The site on this cysteine-rich CPCC domain-containing protein from Macrococcus posed a mixed chemical problem. Acidic side chains, which favor water or a positive partner, lay close to aromatic and aliphatic patches, which favor burial. A nanobody had to accommodate both with its three binding loops, CDR1, CDR2 and CDR3.

Target sequence: MYQCLVCGFSFLEEQPYDKDYVGSFEICGCCGFQYGYDDYDRPDINYKQLSKEEAVMLSHKIYREEWRQQGFPVFDPSLFDKRDLLNCCLSVVSMNEHLKKRGLL

Starting nanobody: EVKLVESGGGLVQPGGSLRLSCAASGFTFFFRIKGWYRQTPGKQRDLVADIISVDDRLYGDSVKGRFTISRDNTKNTVYLQMNSLKPEDTAVYYCARGYRPKGEWAYYWGQGTQVTVSS

Predicted complex (target, then binder):
């Protein structure tokens, strides 16, 4: 299992990217980010002026903030204990601490 | 629960045009519709068009130059403009989001819309 670069949970079954930053097309079961589709698909980013590493990192950061603003909804609630979820969302307090510990907030 | 709903199918004469739409209903934060597939009876679903990225589209060989995939992110809707239609384009058309759990392709499918091209 590999760590998701957006949410920090290790729900990925494959590495998110190869050496050329081609995504796996896997959907993270927690945050719902899809590698290969969501990383190069933002109309507000000029990907031609960024390296591939810069492009994916910026896409992750923007998606993570949007995900946080929605209250951390979970893509596949079956991956979590129901006691950890409220209306299919993770706790904001717990998630802010989780992300800070991983350098993602 | 998110559901994909196709619309715009119907009966059209050869040489005609149709525009298909696919919309997601429900909580749409996670949902990006990426492509169109089609199926004739007794065959597997074949790729028609896929949005790879903001700048990249992929088309099946038999539809290149005749079909155009597009989307409206503000409406979370994906379209398929079908021009110069031929009888062999007759199929059920599905919108889909493909993904690769454990290295194998899987799909979230819509319910499908019938397109029939005949005189």
């Amino acid at each position: 299992m590999y760590q998701c670069l957006v949410c920090g949970f290790s729900f990925l079954e494959e590495q998110p990217y190869d050496k050329d930053y081609v995504g796996s097309f896997e959907i993270c079961g927690c945050c719902g980010f899809q590698y290969g589709y969501d990383d190069y698909d933002r109309p507000d980013i000029n990907y031609k002026q960024l390296s591939k590493e810069e492009a994916v990192m910026l896409s992750h950061k923007i998606y993570r903030e949007e995900w946080r603003q929605q209250g951390f909804p979970v893509f596949d609630p079956s991956l979590f204990d129901k006691r950890d979820l409220l209306n299919c969302c993770l706790s904001v307090v717990s998630m802010n601490e989780h992300l800070k510990k991983r350098g993602l907030l | 629960e998110v559901k994909l709903v196709e619309s715009g199918g119907g009966l059209v004469q050869p040489g005609g045009s149709l525009r298909l739409s696919c919309a997601a209903s429900g909580f749409t934060f996670f949902f990006r519709i990426k492509g169109w597939y089609r199926q004739t009876p007794g065959k597997q679903r074949d790729l028609v068009a896929d949005i790879i990225s903001v700048d990249d589209r992929l088309y099946g060989d038999s539809v290149k130059g005749r079909f155009t995939i597009s989307r409206d992110n503000t409406k979370n809707t994906v379209y398929l403009q079908m021009n110069s239609l031929k009888p062999e384009d007759t199929a059920v058309y599905y919108c889909a989001r493909g993904y690769r759990p454990k290295g194998e392709w899987a799909y979230y499918w819509g319910q499908g819309t019938q397109v029939t091209v005949s005189s």

Each round applied mutations to the working design, meaning the best one so far. All structures, and all verdicts on whether binding rose, fell or held steady, were computed rather than measured.

## Round 1: I52T+R97Q+G98Y

In CDR3, R97 formed a salt bridge with target D38, and both it and the G98 backbone hydrogen-bonded to target Q34. Binder I52 only grazed target G36 and Y37. The variant ranked far lower and could not be placed reliably. Losing the charge or crowding the glycine's position could each have been responsible.

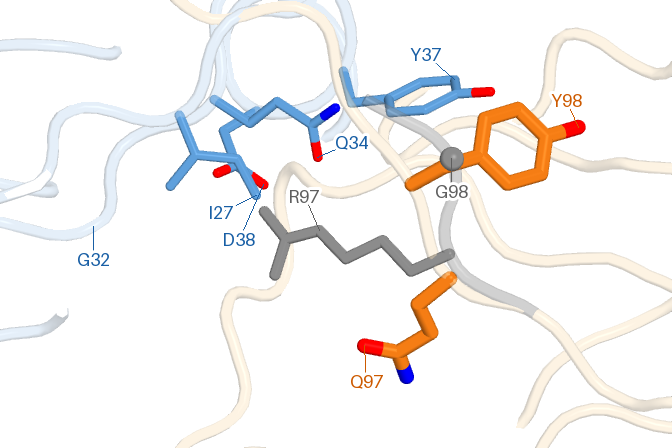
R97Q+G98Y overlaid on the earlier pose, with old side chains in gray, new ones in orange and target residues, including Q34 and D38, in blue. The close-ups each come from a single predicted structure, whose polar contacts are dashed; the text counts only contacts that most of the models share.

## Round 2: R32Y+G98V+R100N

Binder R32 paired with target D38, G98 bonded to target Q34, and R100 held the backbone of target S24 and F25. Replacing all three was predicted to weaken binding greatly. No dependable complex emerged, though removing two arginines plausibly hurt against an acidic surface.

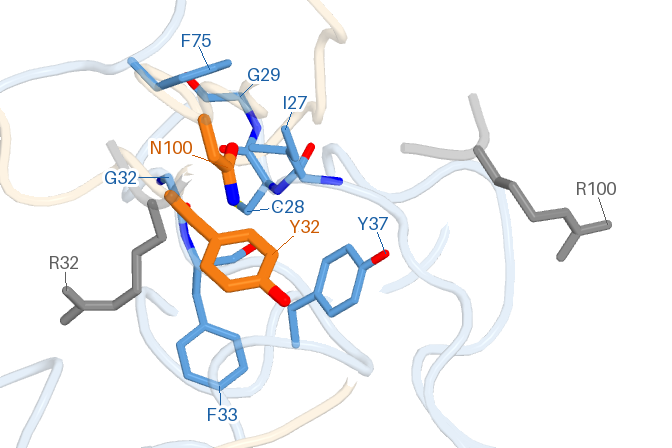
R32Y+R100N overlaid on the earlier pose, with target I27, Y37 and F75.

## Round 3: R32K+S53F+K102H

Binder R32 lay near the like-charged target R42 while bridging to target D38. Binder S53 rested on target Y40, and K102 on target E13. This combination ranked lower.

K32 kept the bridge, F53 kept the packing, and H102 added a hydrogen bond to target E13. However, binder V54 lost its backbone bond to target Y40 and its contact with target P43, perhaps displaced by its larger neighbor.

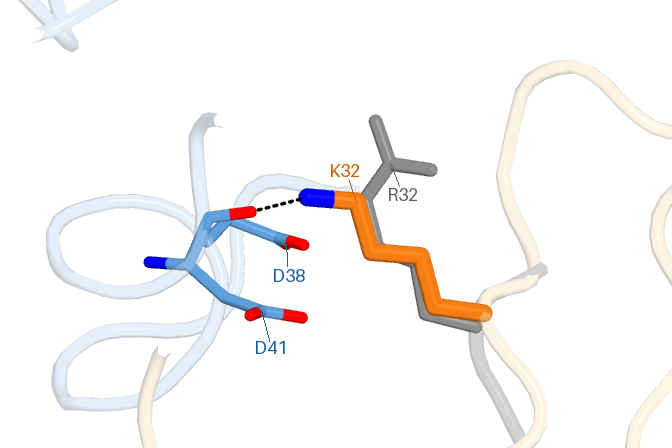
R32K beside target D38 and D41.

## Round 4: K34M+V54Y+Y99W

Binder V54 made backbone hydrogen bonds to target Y40 and D41 and nestled against target P43 and Y47. Binder K34 touched target Y37 and paired with D41, while Y99 covered target I27. The variant was expected to be a much weaker binder, and its position was uncertain. A lost salt bridge and two enlarged side chains were all suspects.

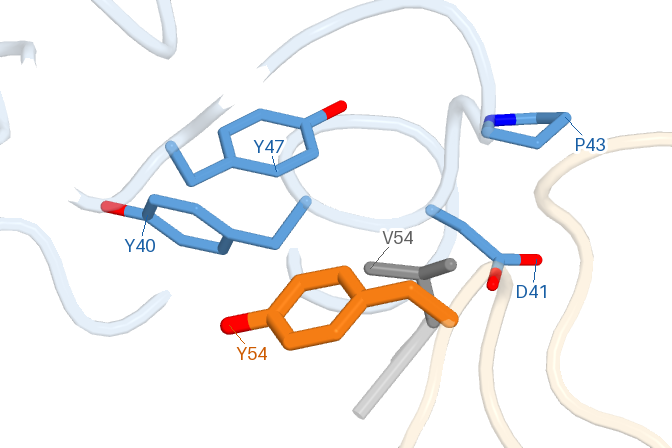
V54Y overlaid on the earlier pose, with target Y40, D41, P43 and Y47.

## Round 5: F30I+I51L+Y99L

The binder's F30 ring lay against target C31, G32, P73, V74 and F75, and its Y99 ring against target I27. Binder I51 just brushed target Y37 and D41. Predicted binding was far worse, with no trustworthy placement. Branched side chains may have been poor substitutes for flat rings here.

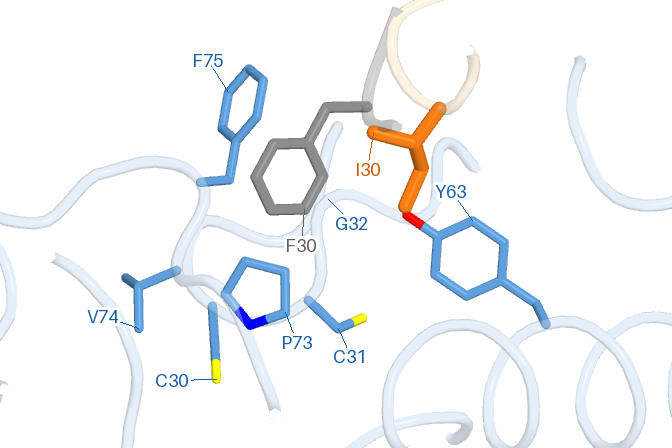
F30I overlaid on the earlier pose, with target C31, P73, V74 and F75.

## Round 6: G98Q+Y99N+K102H

These three CDR3 positions contacted target Q34, I27 and E13, respectively. The mutations were predicted to weaken binding sharply, leaving no reliable contacts to inspect. Asparagine would be a poor cover for an isoleucine, and glutamine may not have fitted where glycine had.

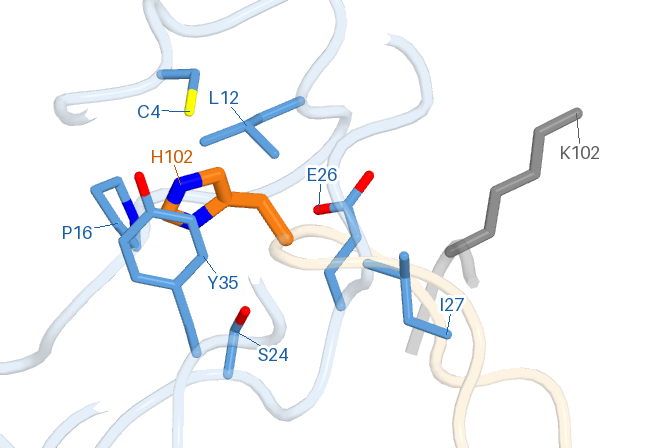
K102H overlaid on the earlier pose, with target S24, E26 and I27.

## Round 7: F30N+G98S+R100Y

Binder F30 occupied the hydrophobic patch around target V74, G98 bonded to target Q34, and R100 engaged target S24 and F25. The result ranked lower.

N30 leaned on target Y63 instead, while binder F27 took over part of the patch. S98 kept its backbone bond, and Y100 held target F25 but lost S24. The altered contacts at positions 30 and 100 seemed the likelier costs.

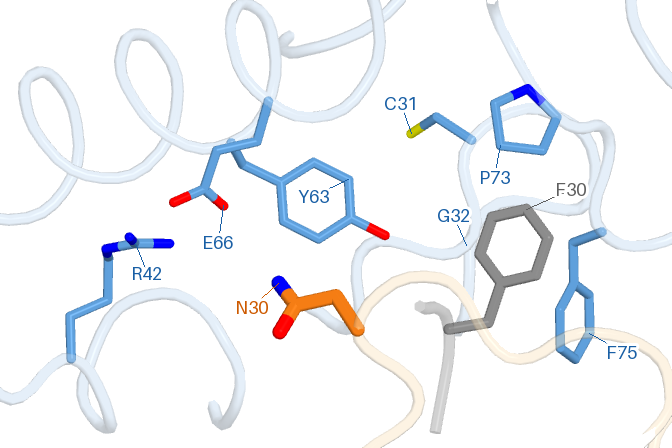
F30N among target C31, Y63, P73 and F75.

## Round 8: D50E+R100Y+G103S

Binder D50 hydrogen-bonded to target Y37, R100 to target S24 and F25, and the G103 backbone to target E14. The variant was predicted to bind worse. Y100 packed against target F25 and E26, but all those hydrogen bonds disappeared, as did the one from binder G98 to target Q34. Packing apparently did not repay the polar losses.

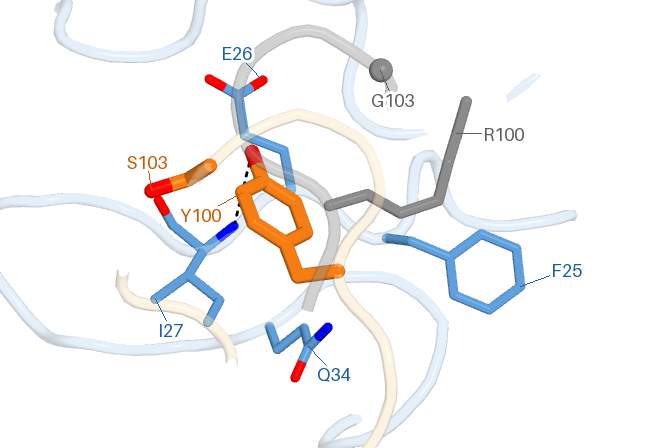
R100Y+G103S with target F25, E26 and Q34, the old binder overlaid on the new pose.

## Round 9: F29R+Y108R

Binder F29 sat against a target helix at Y63, E66, W67 and Q70, and binder Y108 met target F75. With arginine at both positions, the design ranked far lower and had no dependable binding mode. Positive charge probably suited these largely aromatic surfaces poorly, despite the acidity nearby.

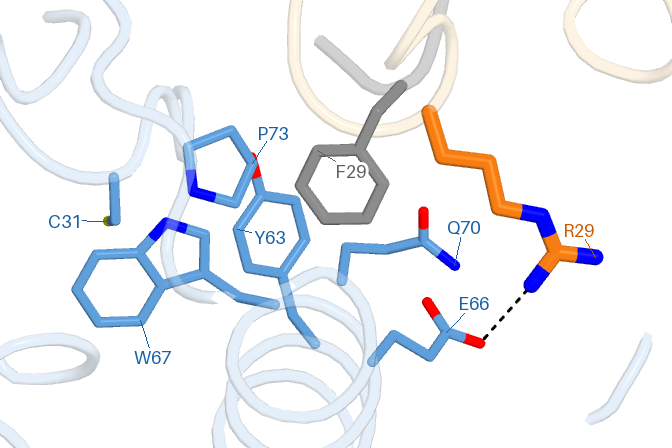
F29R with target Y63, E66, W67 and Q70.

## Round 10: F27Y+F29K+K34W+G98F

Binder F27 skimmed target P73, F29 lay on the helix, K34 paired with target D41, and G98 bonded to target Q34. Much weaker binding was predicted, and the complex was left unresolved. A lost ring, a lost salt bridge and added bulk offered explanations that could not be separated.

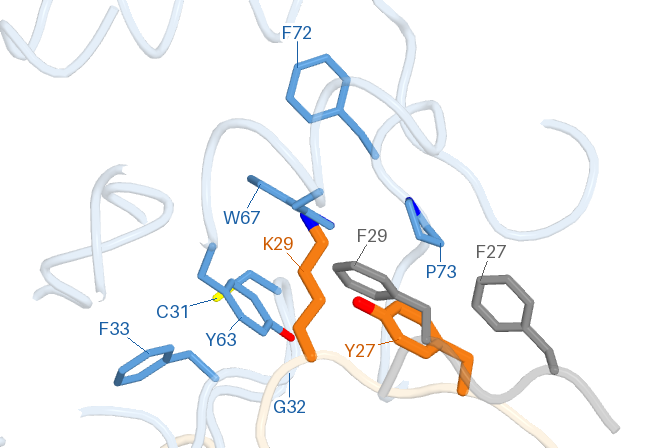
F27Y+F29K overlaid on the earlier pose, with target Y63, W67 and P73.

## Round 11: F30N+R100S

The working design was still the starting nanobody, with F30 on the patch around target V74 and R100 along target S24 and F25. This pair of mutations ranked lower.

N30 again settled on target Y63, S100 hardly reached target F25, and binder R32 switched from target D38 to D41. Loosening two loops together may have been the cost.

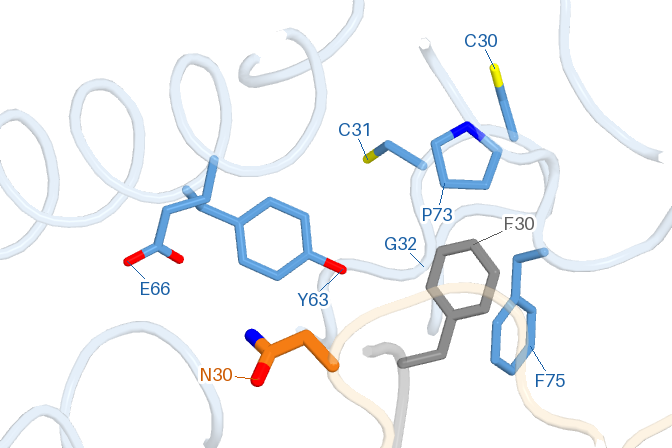
F30N with target C31, Y63, P73 and F75.

## Round 12: T28P+Y99F

Binder T28 had no lasting target contact, while Y99 rested on target I27. The mutations were predicted to strengthen binding, and both entered the working design.

F99 stayed on target I27, and P28 lightly touched target P73 and F75. Binder F30 lost contact with target C31, G32 and V74, so contacts alone did not explain the gain. Proline may have stiffened CDR1, or a ring without a hydroxyl may have suited the isoleucine.

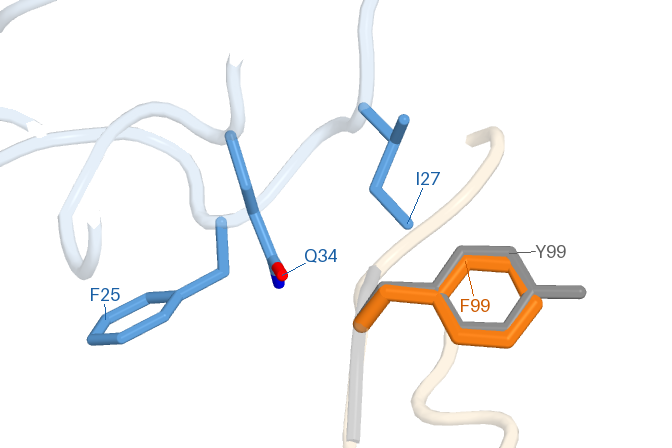
Y99F beside target F25, I27 and Q34.

## Round 13: R32Q+S53V+V54S

Binder R32 now paired with target D41. S53 lay on target Y40, and V54 combined its backbone bonds with packing on target D41, R42, P43 and Y47. The variant ranked far lower and could not be positioned with confidence. It had given up both a charge and a hydrophobic side chain facing one target loop, a plausible cause.

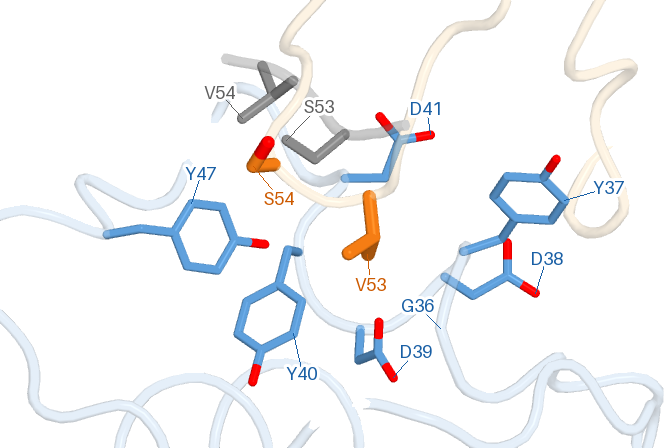
S53V+V54S overlaid on the earlier pose, with target Y40, D41 and Y47.

## Round 14: R100S+P101K+K102S

Binder R100 held target F25 and now formed a salt bridge with target E14. P101 had no steady partner, and K102 leaned on target E13. Expected to be a stronger binder, this variant became the working design.

S100 retained the backbone bond and packing with target F25, while K101 only grazed target E13. S102 hydrogen-bonded to that glutamate through both backbone and side chain. This may have outweighed losing the salt bridge and the bond from binder D50 to target Y37.

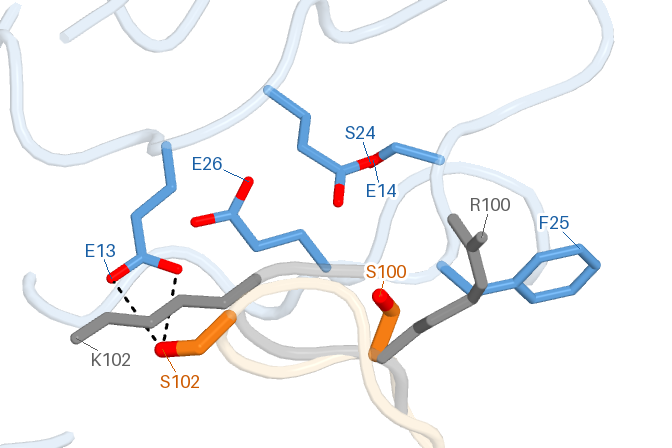
R100S+K102S with target E13, E14 and F25.

## Round 15: F30N+R32K+K34R+S100R

By now binder F30 only brushed target Y63 and E66. Binder R32 bridged to target D38 near the like-charged R42, it and K34 touched target Y37, and S100 held target F25. The variant ranked higher, and all four mutations were carried forward.

K32 and R34 both formed salt bridges with target D41, and K32 also bonded to its backbone. N30 packed against target Y63, the restored R100 kept target F25, and binder P28 spread onto target V74 and F75. Better charge pairing may have helped. F30N, part of two earlier losses, was perhaps affordable because the ring had already left its patch.

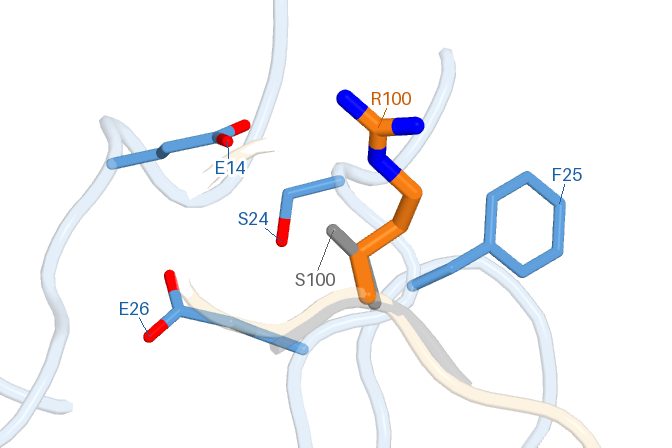
S100R with target E14, S24, F25 and E26.

## Round 16: F31I+S53V+G98A

Binder F31 touched target F75, S53 touched target Y40, and G98 bonded to target Q34. The new design was predicted to bind worse.

V53 and A98 preserved their contacts, but I31 scarcely reached target F75. Binder V54 lost its backbone bond to target Y40 and its packing on P43 and Y47. As in round 3, enlarging position 53 may have disturbed its neighbor.

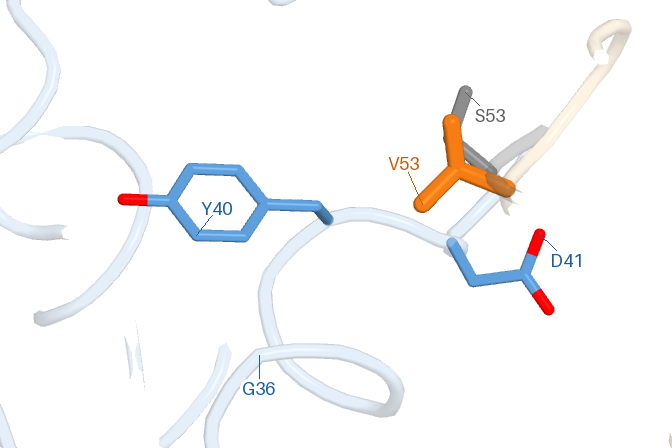
S53V beside target G36, Y40 and D41.

## Round 17: I33V+G98S

Binder I33 made only glancing contact with target Y37, and G98 bonded to target Q34. The variant ranked about the same, so the working design stayed unchanged.

S98 kept the backbone bond, suggesting room for a small side chain, and V33 had no steady contact. Binder D50 regained target Y37, possibly offsetting the loss of P28's contact with target V74 and K32's bond to the target D41 backbone.

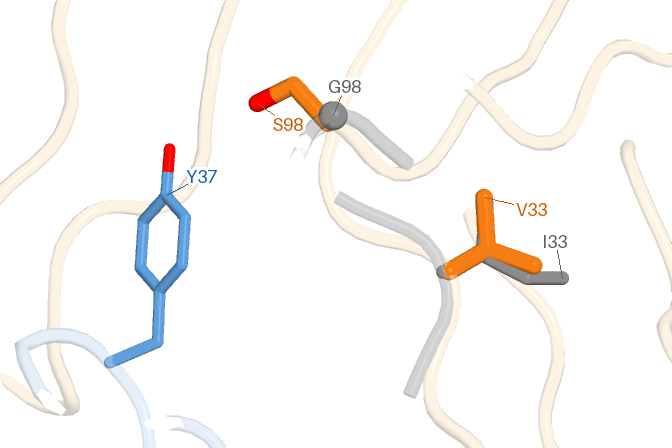
I33V+G98S with target Y37.

## Round 18: I33Y+S53D+V54Y+S102N

Binder I33 skimmed target Y37, S53 and V54 gripped the loop around target Y40, and S102 bonded to target E13. These mutations were predicted to weaken binding.

Y33 found no steady partner, and D53 hardly touched target Y40 and D41. Y54 lost the backbone bond to target Y40 and the packing on R42 and Y47, while N102 kept only its backbone bond. Extra bulk and an acid near target D41 probably suited this loop poorly.

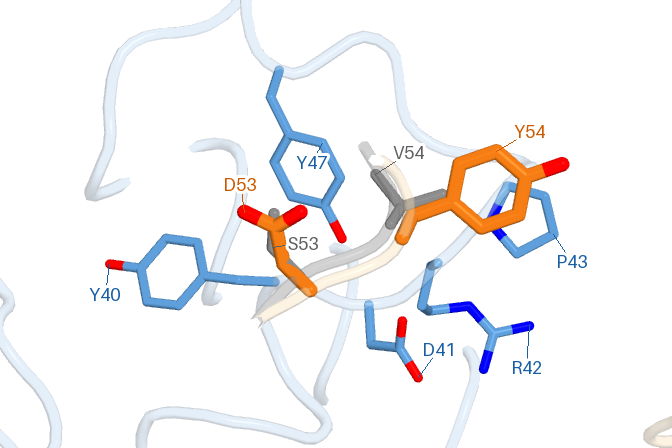
S53D+V54Y with target Y40, D41, P43 and Y47.

## The resulting design

The best design came from round 15 and ranked far higher than the start, with a confidently predicted interface. It carried T28P+F30N+R32K+K34R+Y99F+P101K+K102S.

Final nanobody: EVKLVESGGGLVQPGGSLRLSCAASGFPFNFKIRGWYRQTPGKQRDLVADIISVDDRLYGDSVKGRFTISRDNTKNTVYLQMNSLKPEDTAVYYCARGFRKSGEWAYYWGQGTQVTVSS

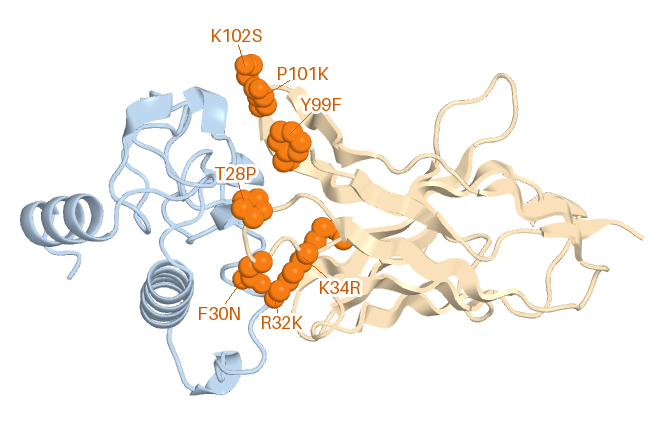
The whole final complex, with the target pale blue, the binder pale orange and side chains that differ from the start as orange spheres.

## What this target wants

Because mutations always came in groups, preferences at single positions remain inferences. The predictions favored positive side chains aimed at the target's acidic loop: binder K32, R34 and framework R71 around target D41, and binder R97 at target D38. Alongside them, a small S53 and a compact, hydrophobic V54 supported backbone bonding to target Y40. Every modelled complex that lost that bond ranked lower.

On the nonpolar patches, the predictions favored rings: binder F29 on the target helix, P28, F31 and Y108 around target F75, F99 on target I27, and W105 on target F25. Hydrogen bonds secured CDR3, from the G98 and R100 backbones to target Q34 and F25, and from a small, polar S102 to target E13.

The predictions disfavored designs with a positive charge at binder position 29, no charge at 32, 34 or 97, added bulk at 53 or 54, or anything larger than serine at 98. Position 30 appeared to depend on context, with asparagine appearing in a favored design only once P28 had reached the neighboring hydrophobic patch.